A tyrosine near the C terminus marked the binding site on the target, an MmcQ-like protein from Burkholderiaceae. The binder was a nanobody of 113 residues. All structures and outcomes described here were predicted computationally, and none was measured. Residues were numbered sequentially along each chain, without an antibody numbering scheme.

Target sequence: MVQKNDVVDDWRAFCLSMPAAIEDMPFGPEVLVYKVAGKVFALLAWQDEPPRMNLKCEPNLALSLRQEYPSVTGGYHMNKKHWNTVQLDGVIDEETIQDWVRASYDLVYLSLPKKIQQQMLSMTYEV

Starting nanobody: QVQLQESGGGLVQAGGSLRLSCAASGNTRTIYGMGWYRQAPGKEREFVAAIEWTGGTIYADSVKGRFTISRDNAKNTVYLQMNSLKPEDTAVYYCASSKKYYWGQGTQVTVSS

Modelled complex:
């Protein structure tokens, strides 16, 4: 049986595996916030039952996912046009949620000024 | 675990072209980009080019305009197209993941005059 702490730790590690991602706790330790260049791409409410994650999503896809998955709802305390809340209840497979985290990261990263995007690439790969 | 495998090295005359490949296998969802590095005998390993999953690319000044990096996400493979090769490009070429945690074994590129 997978324990709640193992699930949370796995998602923390996955979010932190994104280039230049940092973890922040602006509201205390109950909600983990993941940022790239100061912009949020994921929030993890690890104390909820089940745990939940807020992810940025293209608006039309966000609506489609809410219709397809009961575990997906409009972004809790966030712009519901651009954000979904995903319940980490085991119903949606891990790989699907991983793809959504990567897509959220992509949306945020690609919204950064191109100079910033290039600086981040240089910091990641050059010397 | 991730395994990286380079291929495509060889001997080529100056002005010629080669295409290197770096195939990733294993837990590839944790790979968000791959870079090429090279090391000539007696020199330190140096950065050549990198590409991220998002399509962003960066090149060392010494190869800009001559080398092109690209990717095939379905195959988890990155390519380095090397044109207008110079003897100075002679080196062992390595691919590495974005955090430099995983490295390939290297492929020799030799450019003769």
């Amino acid at each position: 049986m997978v324990q709640k702490n193992d699930v949370v730790d796995d998602w923390r590690a996955f979010c932190l595996s994104m280039p230049a991602a940092i973890e922040d706790m602006p509201f205390g330790p109950e909600v983990l916030v993941y940022k790239v260049a100061g912009k949020v791409f994921a929030l993890l409410a690890w104390q909820d039952e089940p745990p939940r994650m807020n992810l940025k999503c293209e608006p039309n896809l966000a609506l489609s996912l809410r219709q397809e998955y009961p575990s997906v709802t409009g972004g809790y305390h966030m712009n519901k046009k651009h954000w979904n809340t995903v319940q980490l209840d085991g119903v949606i497979d891990e790989e699907t949620i991983q793809d959504w985290v990567r897509a959220s990261y992509d949306l945020v990263y690609l919204s950064l000024p191109k100079k910033i995007q290039q600086q981040m690439l240089s910091m990641t790969y050059e010397v | 675990q991730v395994q990286l495998q380079e291929s495509g090295g060889g001997l080529v005359q100056a002005g010629g072209s080669l295409r290197l490949s770096c195939a990733a296998s294993g837990n590839t969802r944790t790979i968000y980009g791959m870079g090429w590095y090279r090391q000539a005998p007696g020199k330190e390993r140096e950065f050549v080019a990198a590409i991220e999953w998002t399509g962003g690319t960066i090149y060392a000044d010494s190869v800009k305009g001559r080398f092109t990096i690209s990717r095939d996400n379905a195959k988890n493979t990155v390519y380095l197209q090397m044109n207008s090769l110079k003897p100075e490009d002679t080196a062992v070429y390595y691919c590495a993941s974005s955090k430099k945690y995983y490295w390939g074994q290297g492929t020799q590129v030799t450019v003769s005059s």

Each mutant was made from, and compared with, the working design (the best so far, initially the starting sequence). All mutations were in the binder.

Thr28Ala+Gly33Ala altered CDR1 residues that grazed target Arg102 and Tyr125, respectively. Against the target, the pair was predicted to make a much worse binder. No reliable pose emerged, and such marginal contacts did not explain the loss.

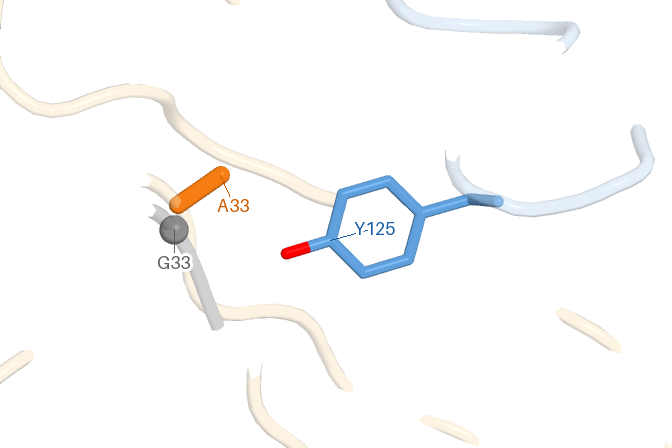
Gly33Ala beside target Tyr125, with the old side chain gray, the new one orange and target residues blue. In every panel, a dashed line is a polar contact in that particular model; the text counts only contacts that most of the models share.

Gly35Arg+Thr54Ile+Ser98Tyr changed Gly35 (CDR1), which brushed target Tyr125, Thr54 (CDR2), which lay against target Asp106 and Tyr109, and Ser98 (CDR3), which also met Tyr125. Modelled engagement waned sharply. The complex could not be placed with confidence, perhaps because arginine and tyrosine crowded the space around Tyr125.

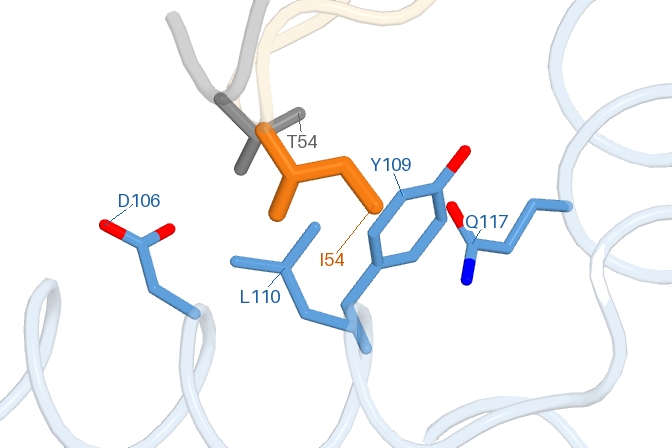
Thr54Ile, overlaid on the earlier pose, with target Asp106, Tyr109, Leu110 and Gln117.

Thr28Val+Arg29His+Thr54Ile+Gly56Ser included CDR1 Arg29, which formed a salt bridge with target Asp99 and touched Glu95 and Gln98. Thr28, Thr54 and Gly56 lay by target Arg102, Asp106/Tyr109 and Leu121, respectively. The prediction was that binding weakened. His29 exchanged the salt bridge for a hydrogen bond, Ile54 additionally reached target Leu110, and Val28 and Ser56 remained peripheral. The lost charge pairing may have outweighed the added packing.

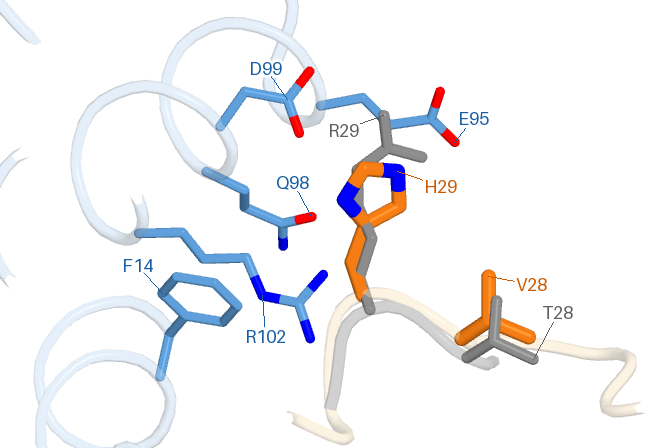
Arg29His and Thr28Val with target Glu95, Gln98, Asp99 and Arg102.

Thr28Lys+Arg29Tyr+Ser98Ala replaced the residues next to target Arg102, Asp99 and Tyr125, respectively. A much poorer binder was predicted, and its pose was uncertain. Tyrosine could not supply the salt bridge to Asp99, and lysine may have been repelled by Arg102.

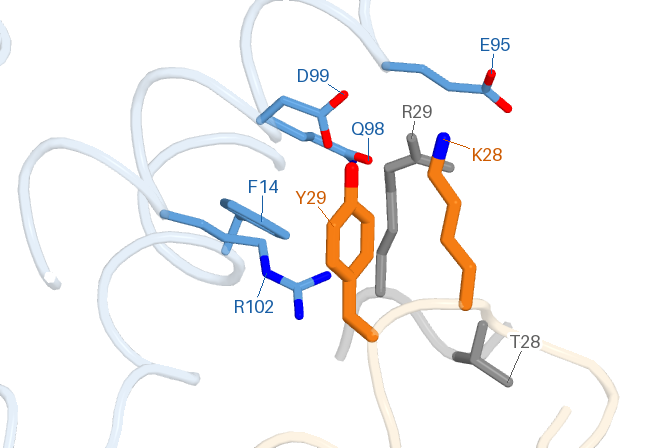
Arg29Tyr and Thr28Lys, overlaid on the earlier pose, with target Glu95, Asp99 and Arg102.

Tyr32Phe+Trp53Arg+Ile58Thr+Lys99Asn spanned all three loops. Tyr32 had contacted target Met18, Pro19 and Arg102; Trp53, target Arg102; Ile58, target Leu121, Ser122 and Glu126; and Lys99, target Leu16 and Ser17. Computed engagement intensified, and this mutant became the working design. Phe32 rested on target Pro19 and Tyr105, Arg53 formed a salt bridge with Asp106 despite the nearby positive Arg102, Thr58 hydrogen-bonded to Glu126, and Asn99 made no lasting contact. The new charge pair and aromatic packing plausibly helped, although neither was isolated.

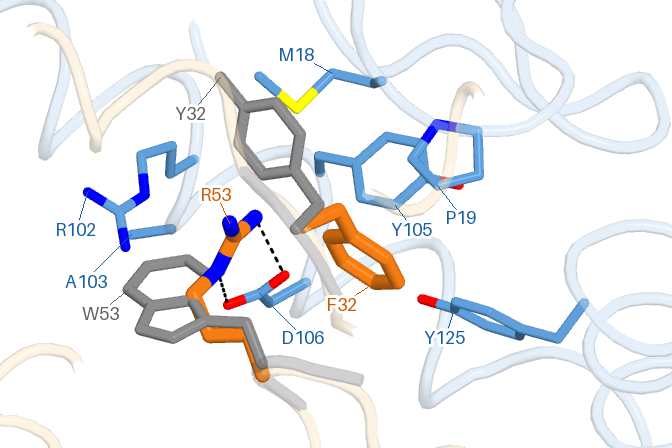
Tyr32Phe and Trp53Arg with target Pro19, Arg102, Tyr105 and Asp106.

Arg29Lys+Gly33Ala changed the arginine, now paired with target Glu95 and Asp99, and the glycine bordering Tyr125. Binding was expected to be far weaker, and no dependable pose was found. Lysine retained the charge, so arginine's reach and hydrogen bonding may have mattered, or the alanine may have been responsible.

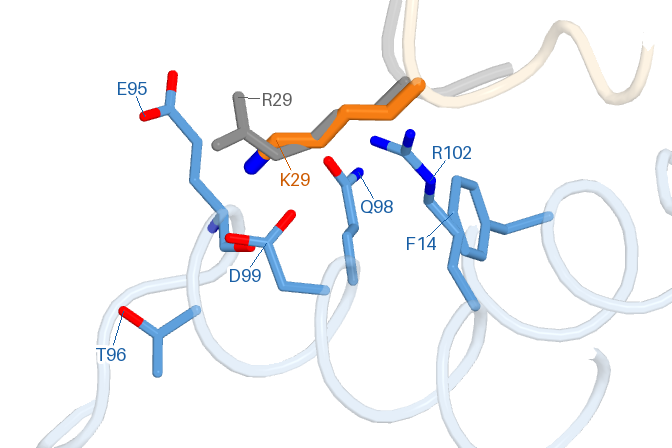
Arg29Lys, overlaid on the earlier pose, with target Glu95, Asp99 and Arg102.

Phe32Asp+Gly33Ala+Glu52Asp+Ser98Asn replaced Phe32, on target Pro19 and Tyr105, and three neighbors of target Tyr125, of which Glu52 (CDR2) also hydrogen-bonded to Tyr109. The combination made for a much worse predicted binder, with no settled pose. Aspartate probably suited the nonpolar surface at position 32 poorly and may have been too short at 52.

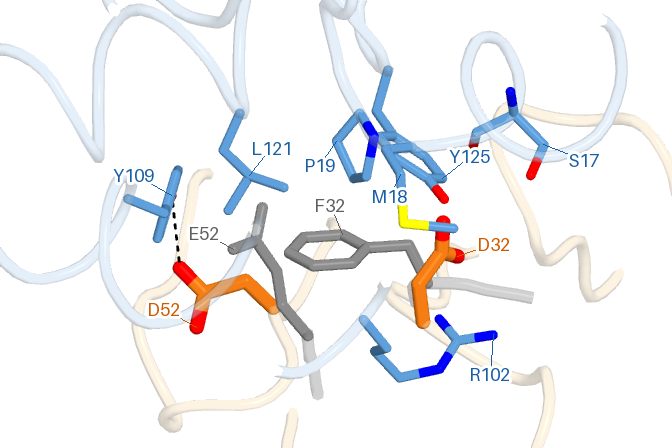
Phe32Asp and Glu52Asp with target Pro19, Tyr109, Leu121 and Tyr125.

Thr54Phe+Lys100Gly altered Thr54, against target Asp106, Tyr109 and Leu110, and CDR3 Lys100, which lay on target Tyr125 and hydrogen-bonded to the Val127 backbone. Predicted engagement fell steeply, leaving the pose unresolved. Glycine removed a side chain from the target's C-terminal end and may have loosened CDR3, but the two mutations could not be separated.

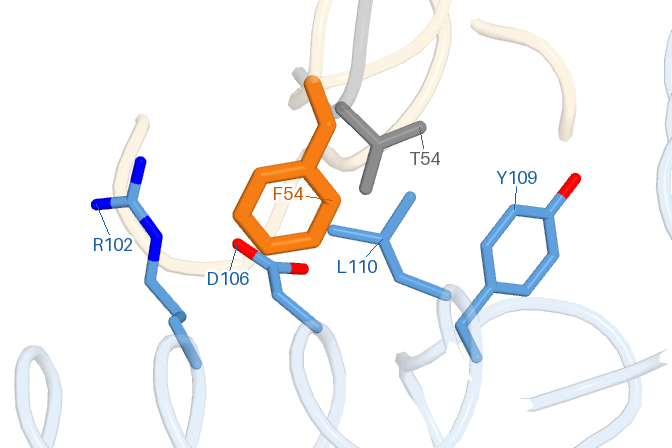
Thr54Phe, overlaid on the earlier pose, with target Asp106, Tyr109 and Leu110.

Phe32Leu+Gly33Arg+Ser98Ala again changed the ring on target Pro19 and Tyr105 and two small residues beside Tyr125. The model indicated much weaker binding. The nanobody adopted a different pose, with Leu32 on target Asp106, Leu107 and Leu110, Arg33 hydrogen-bonded to Gln117, and Ala98 scarcely engaged. Arginine was probably too large to fit beside Tyr125.

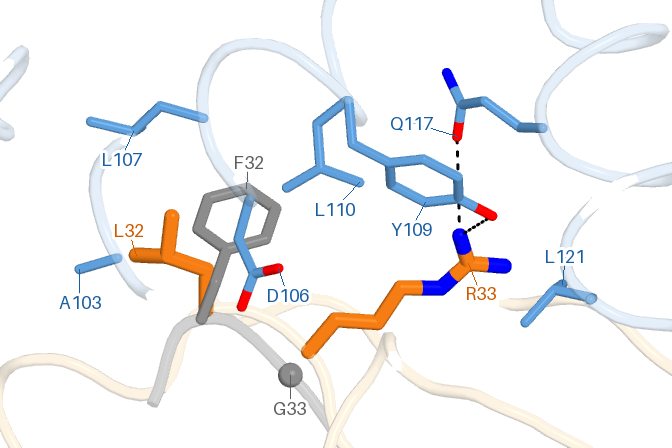
Phe32Leu and Gly33Arg, with the old binder overlaid on the new pose, near target Asp106, Leu107, Leu110 and Gln117.

Gly33Ser+Thr54Phe+Thr58Val replaced the glycine near target Tyr125, the threonine on Asp106, Tyr109 and Leu110, and the threonine bonded to Glu126. A better binder was predicted, and it became the working design. Ser33 hydrogen-bonded to target Tyr125, which alanine's side chain could not do. Phe54 covered the same residues as its predecessor, and Val58 nestled among target Leu121, Ser122, Tyr125 and Val127. Both seemed suited to these largely nonpolar patches. Since Phe54 was tolerated here, Lys100Gly became the likelier cause of the earlier loss.

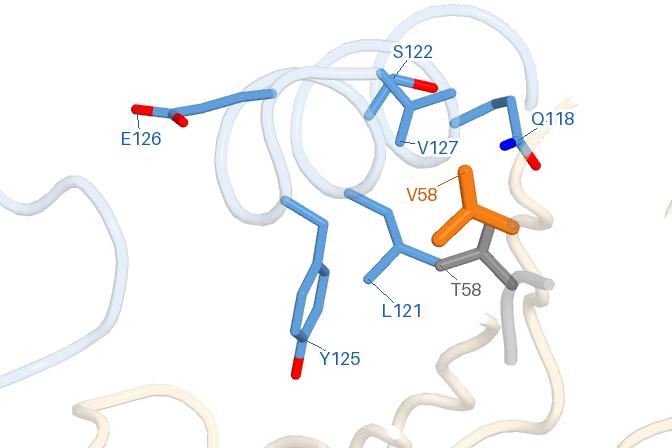
Thr58Val with target Leu121, Ser122, Tyr125 and Val127.

Gly56Val+Ser98Glu enlarged residues that only skimmed the target, at Leu121 and at Thr124 and Tyr125, respectively. Engagement intensified in the prediction, and both mutations were carried forward. Val56 met target Gln117, Gln118 and Leu121, while Glu98 reached Pro19. The benefit probably came from filling space at the interface margins, as the glutamate formed no salt bridge.

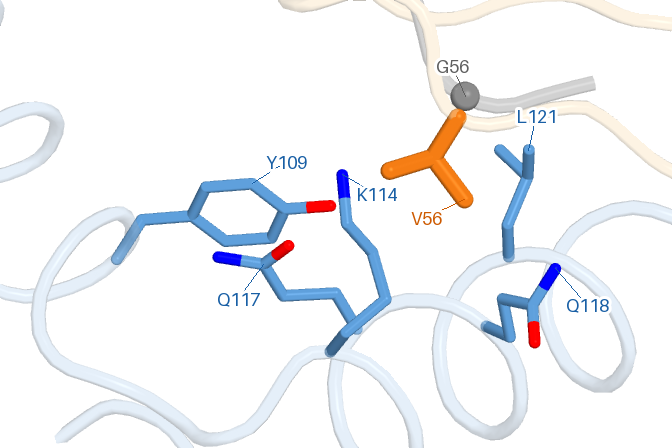
Gly56Val with target Gln117, Gln118 and Leu121.

Thr30Ile+Met34Val+Glu52Lys+Val58Ile changed CDR1 residues on target Arg102 and near Tyr125, the glutamate bonded to Tyr109, and the valine between Leu121 and Val127. Binding was predicted to weaken greatly, and no credible pose remained. Charge reversal at 52 or disturbance of the normally inward-facing Met34 could have contributed. Isoleucine had already been accommodated at 58 in the starting design.

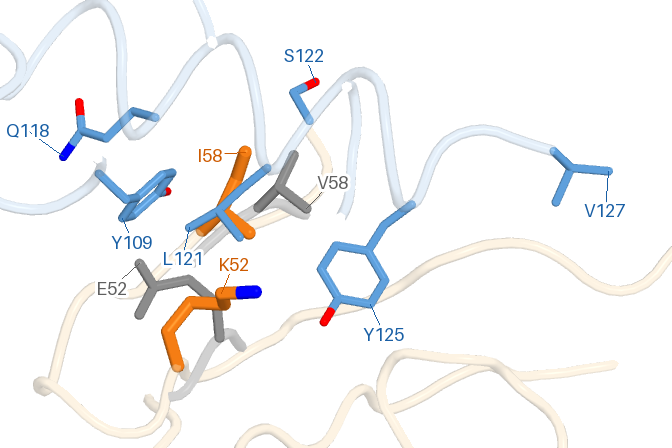
Val58Ile and Glu52Lys with target Tyr109, Leu121, Tyr125 and Val127.

Phe32Tyr+Glu98Phe altered Phe32, on target Pro19, Tyr105 and Tyr109, and Glu98, also on Pro19. The modelled result was a far worse binder. The pose shifted: Tyr32 touched target Met18 and Pro19 but neither tyrosine, and Phe98 made only glancing contact. The added hydroxyl or the ring at 98 may have displaced the loops.

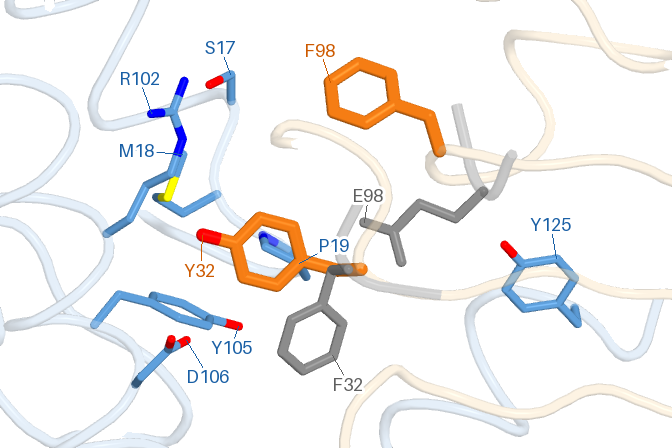
Phe32Tyr and Glu98Phe with target Met18, Pro19, Tyr105 and Tyr125.

Arg29Tyr+Ala50Leu replaced the arginine paired with target Asp99 and the CDR2 alanine against Tyr125. Computed engagement waned markedly. Tyr29 made no salt bridge. Leu50 reached target Leu121 as well as Tyr125, but framework Tyr37 and Phe47 lost their packing on Tyr125 and Val127, respectively, suggesting that leucine pushed the target's C terminus aside.

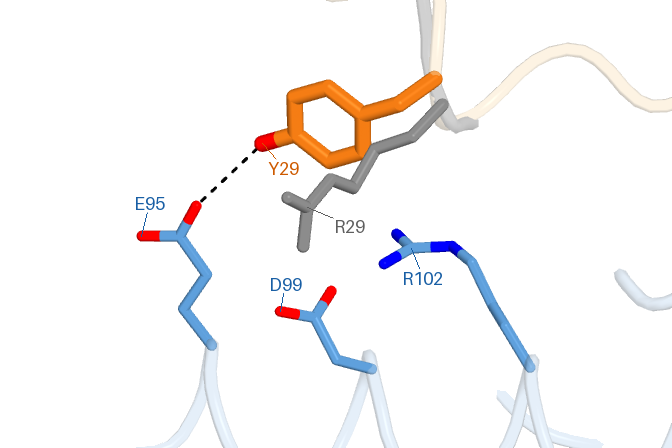
Arg29Tyr with target Glu95, Asp99 and Arg102.

Arg29Gln+Gly35Tyr changed the same arginine and a glycine bordering target Tyr125. The expectation from the model was much weaker binding. Gln29 no longer paired with target Asp99. Tyr35 contacted target Leu121 and Thr124, but Ser33 lost its hold on Tyr125. As with arginine, a large residue at 35 appeared to compete for the space that this tyrosine needed.

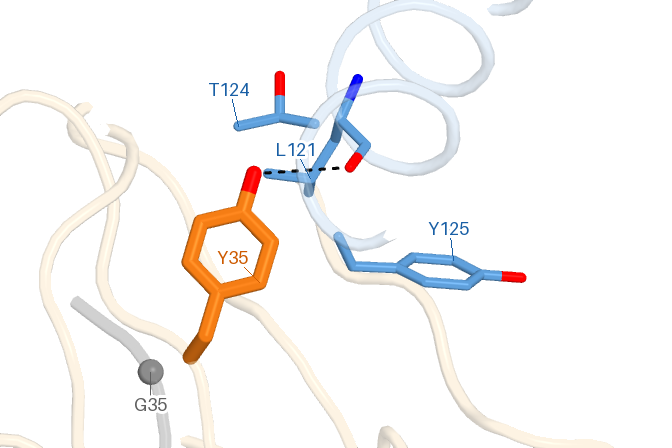
Gly35Tyr with target Leu121, Thr124 and Tyr125.

Glu52His+Val56His replaced Glu52, which hydrogen-bonded to target Tyr109 and touched Leu121, and Val56, on target Gln117, Gln118 and Leu121. The pair made for a better predicted binder and entered the working design. His52 lay against target Tyr109 and Leu121 without the hydrogen bond, while His56 gained one to Gln117. Histidine's ability both to pack and to hydrogen-bond may have suited this mixed surface.

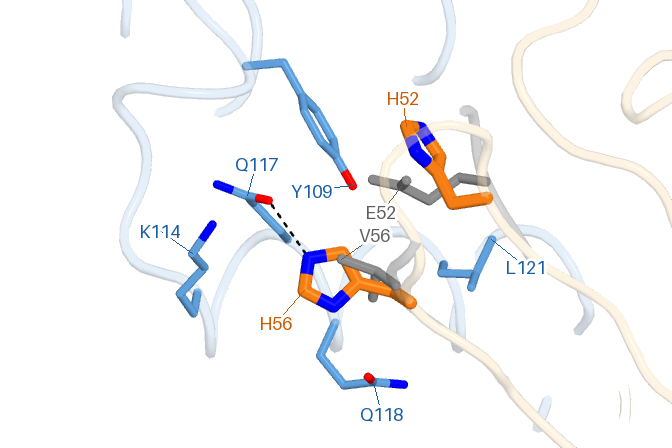
Val56His and Glu52His with target Tyr109, Gln117 and Leu121.

Arg29Lys+Phe54Asn changed Arg29, by now only loosely associated with target Asp99 and Arg102, and Phe54, on target Asp106, Tyr109 and Leu110. Modelled engagement dropped substantially. Lys29 formed salt bridges with target Glu95 and Asp99, but Asn54 left its patch and hydrogen-bonded to Gln117, while His56 lost its own bond there. The salt bridges apparently could not offset the lost aromatic packing.

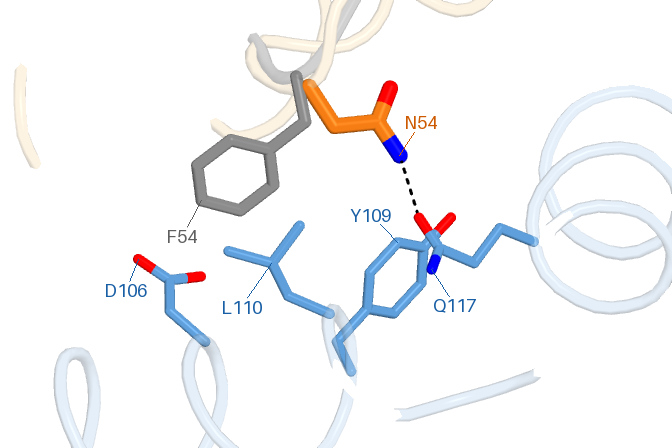
Phe54Asn with target Asp106, Tyr109, Leu110 and Gln117.

Ala50Val+Val58Thr altered two residues against target Tyr125, with Val58 also touching Leu121, Ser122 and Val127. The prediction was a severe weakening of binding, with no trustworthy pose. Threonine had been tolerated at 58 earlier, so crowding by Val50 seemed the likelier cause, although lost nonpolar contact may have contributed.

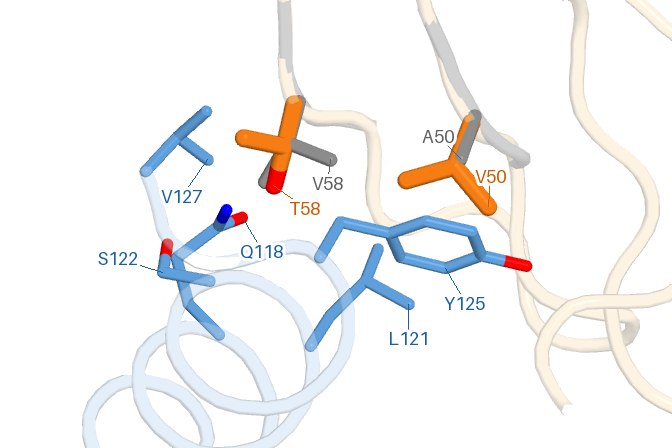
Val58Thr and Ala50Val, overlaid on the earlier pose, with target Leu121, Tyr125 and Val127.

The best design overall was therefore the one completed by Glu52His+Val56His. It was predicted to bind far better than the start, with a confidently modelled interface, and carried Tyr32Phe+Gly33Ser+Glu52His+Trp53Arg+Thr54Phe+Gly56His+Ile58Val+Ser98Glu+Lys99Asn.

Final nanobody: QVQLQESGGGLVQAGGSLRLSCAASGNTRTIFSMGWYRQAPGKEREFVAAIHRFGHTVYADSVKGRFTISRDNAKNTVYLQMNSLKPEDTAVYYCASENKYYWGQGTQVTVSS

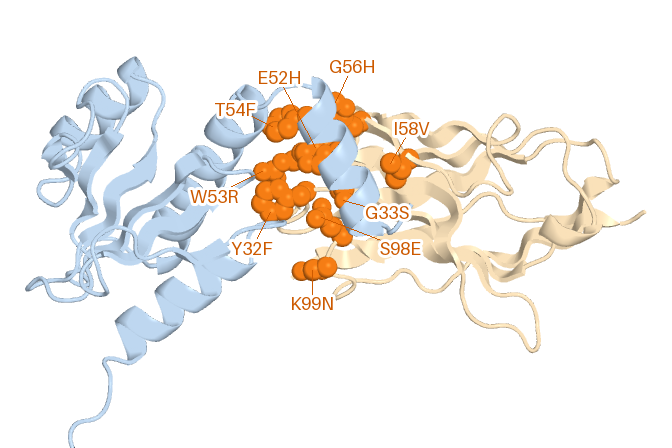
The final complex, with the target pale blue, the binder pale orange and side chains that differ from the start as orange spheres.

Taken together, the predictions favored a binder that enclosed target Tyr125, with a small hydrogen-bonding serine at 33, small residues at 35 and 50, a compact nonpolar valine at 58, and framework Tyr37 and Phe47 alongside. They also favored rings on the neighboring surfaces: binder Phe32 on target Met18, Pro19 and Tyr105, Phe54 on Tyr109 and Leu110, and His52 on Tyr109 and Leu121. Polar support came from binder Arg53 with target Asp106 and His56 with Gln117, while binder Glu98 packed against Pro19 and Thr124.

The predictions disfavored bulk at binder positions 33, 35 and 50, small polar replacements for Phe32 or Phe54, and aromatic residues at 98. Every mutant that replaced binder Arg29 or Lys100 was also predicted to bind less well, although neither made steady contact in the final model. Because mutations were always combined, these preferences remained inferences about individual positions.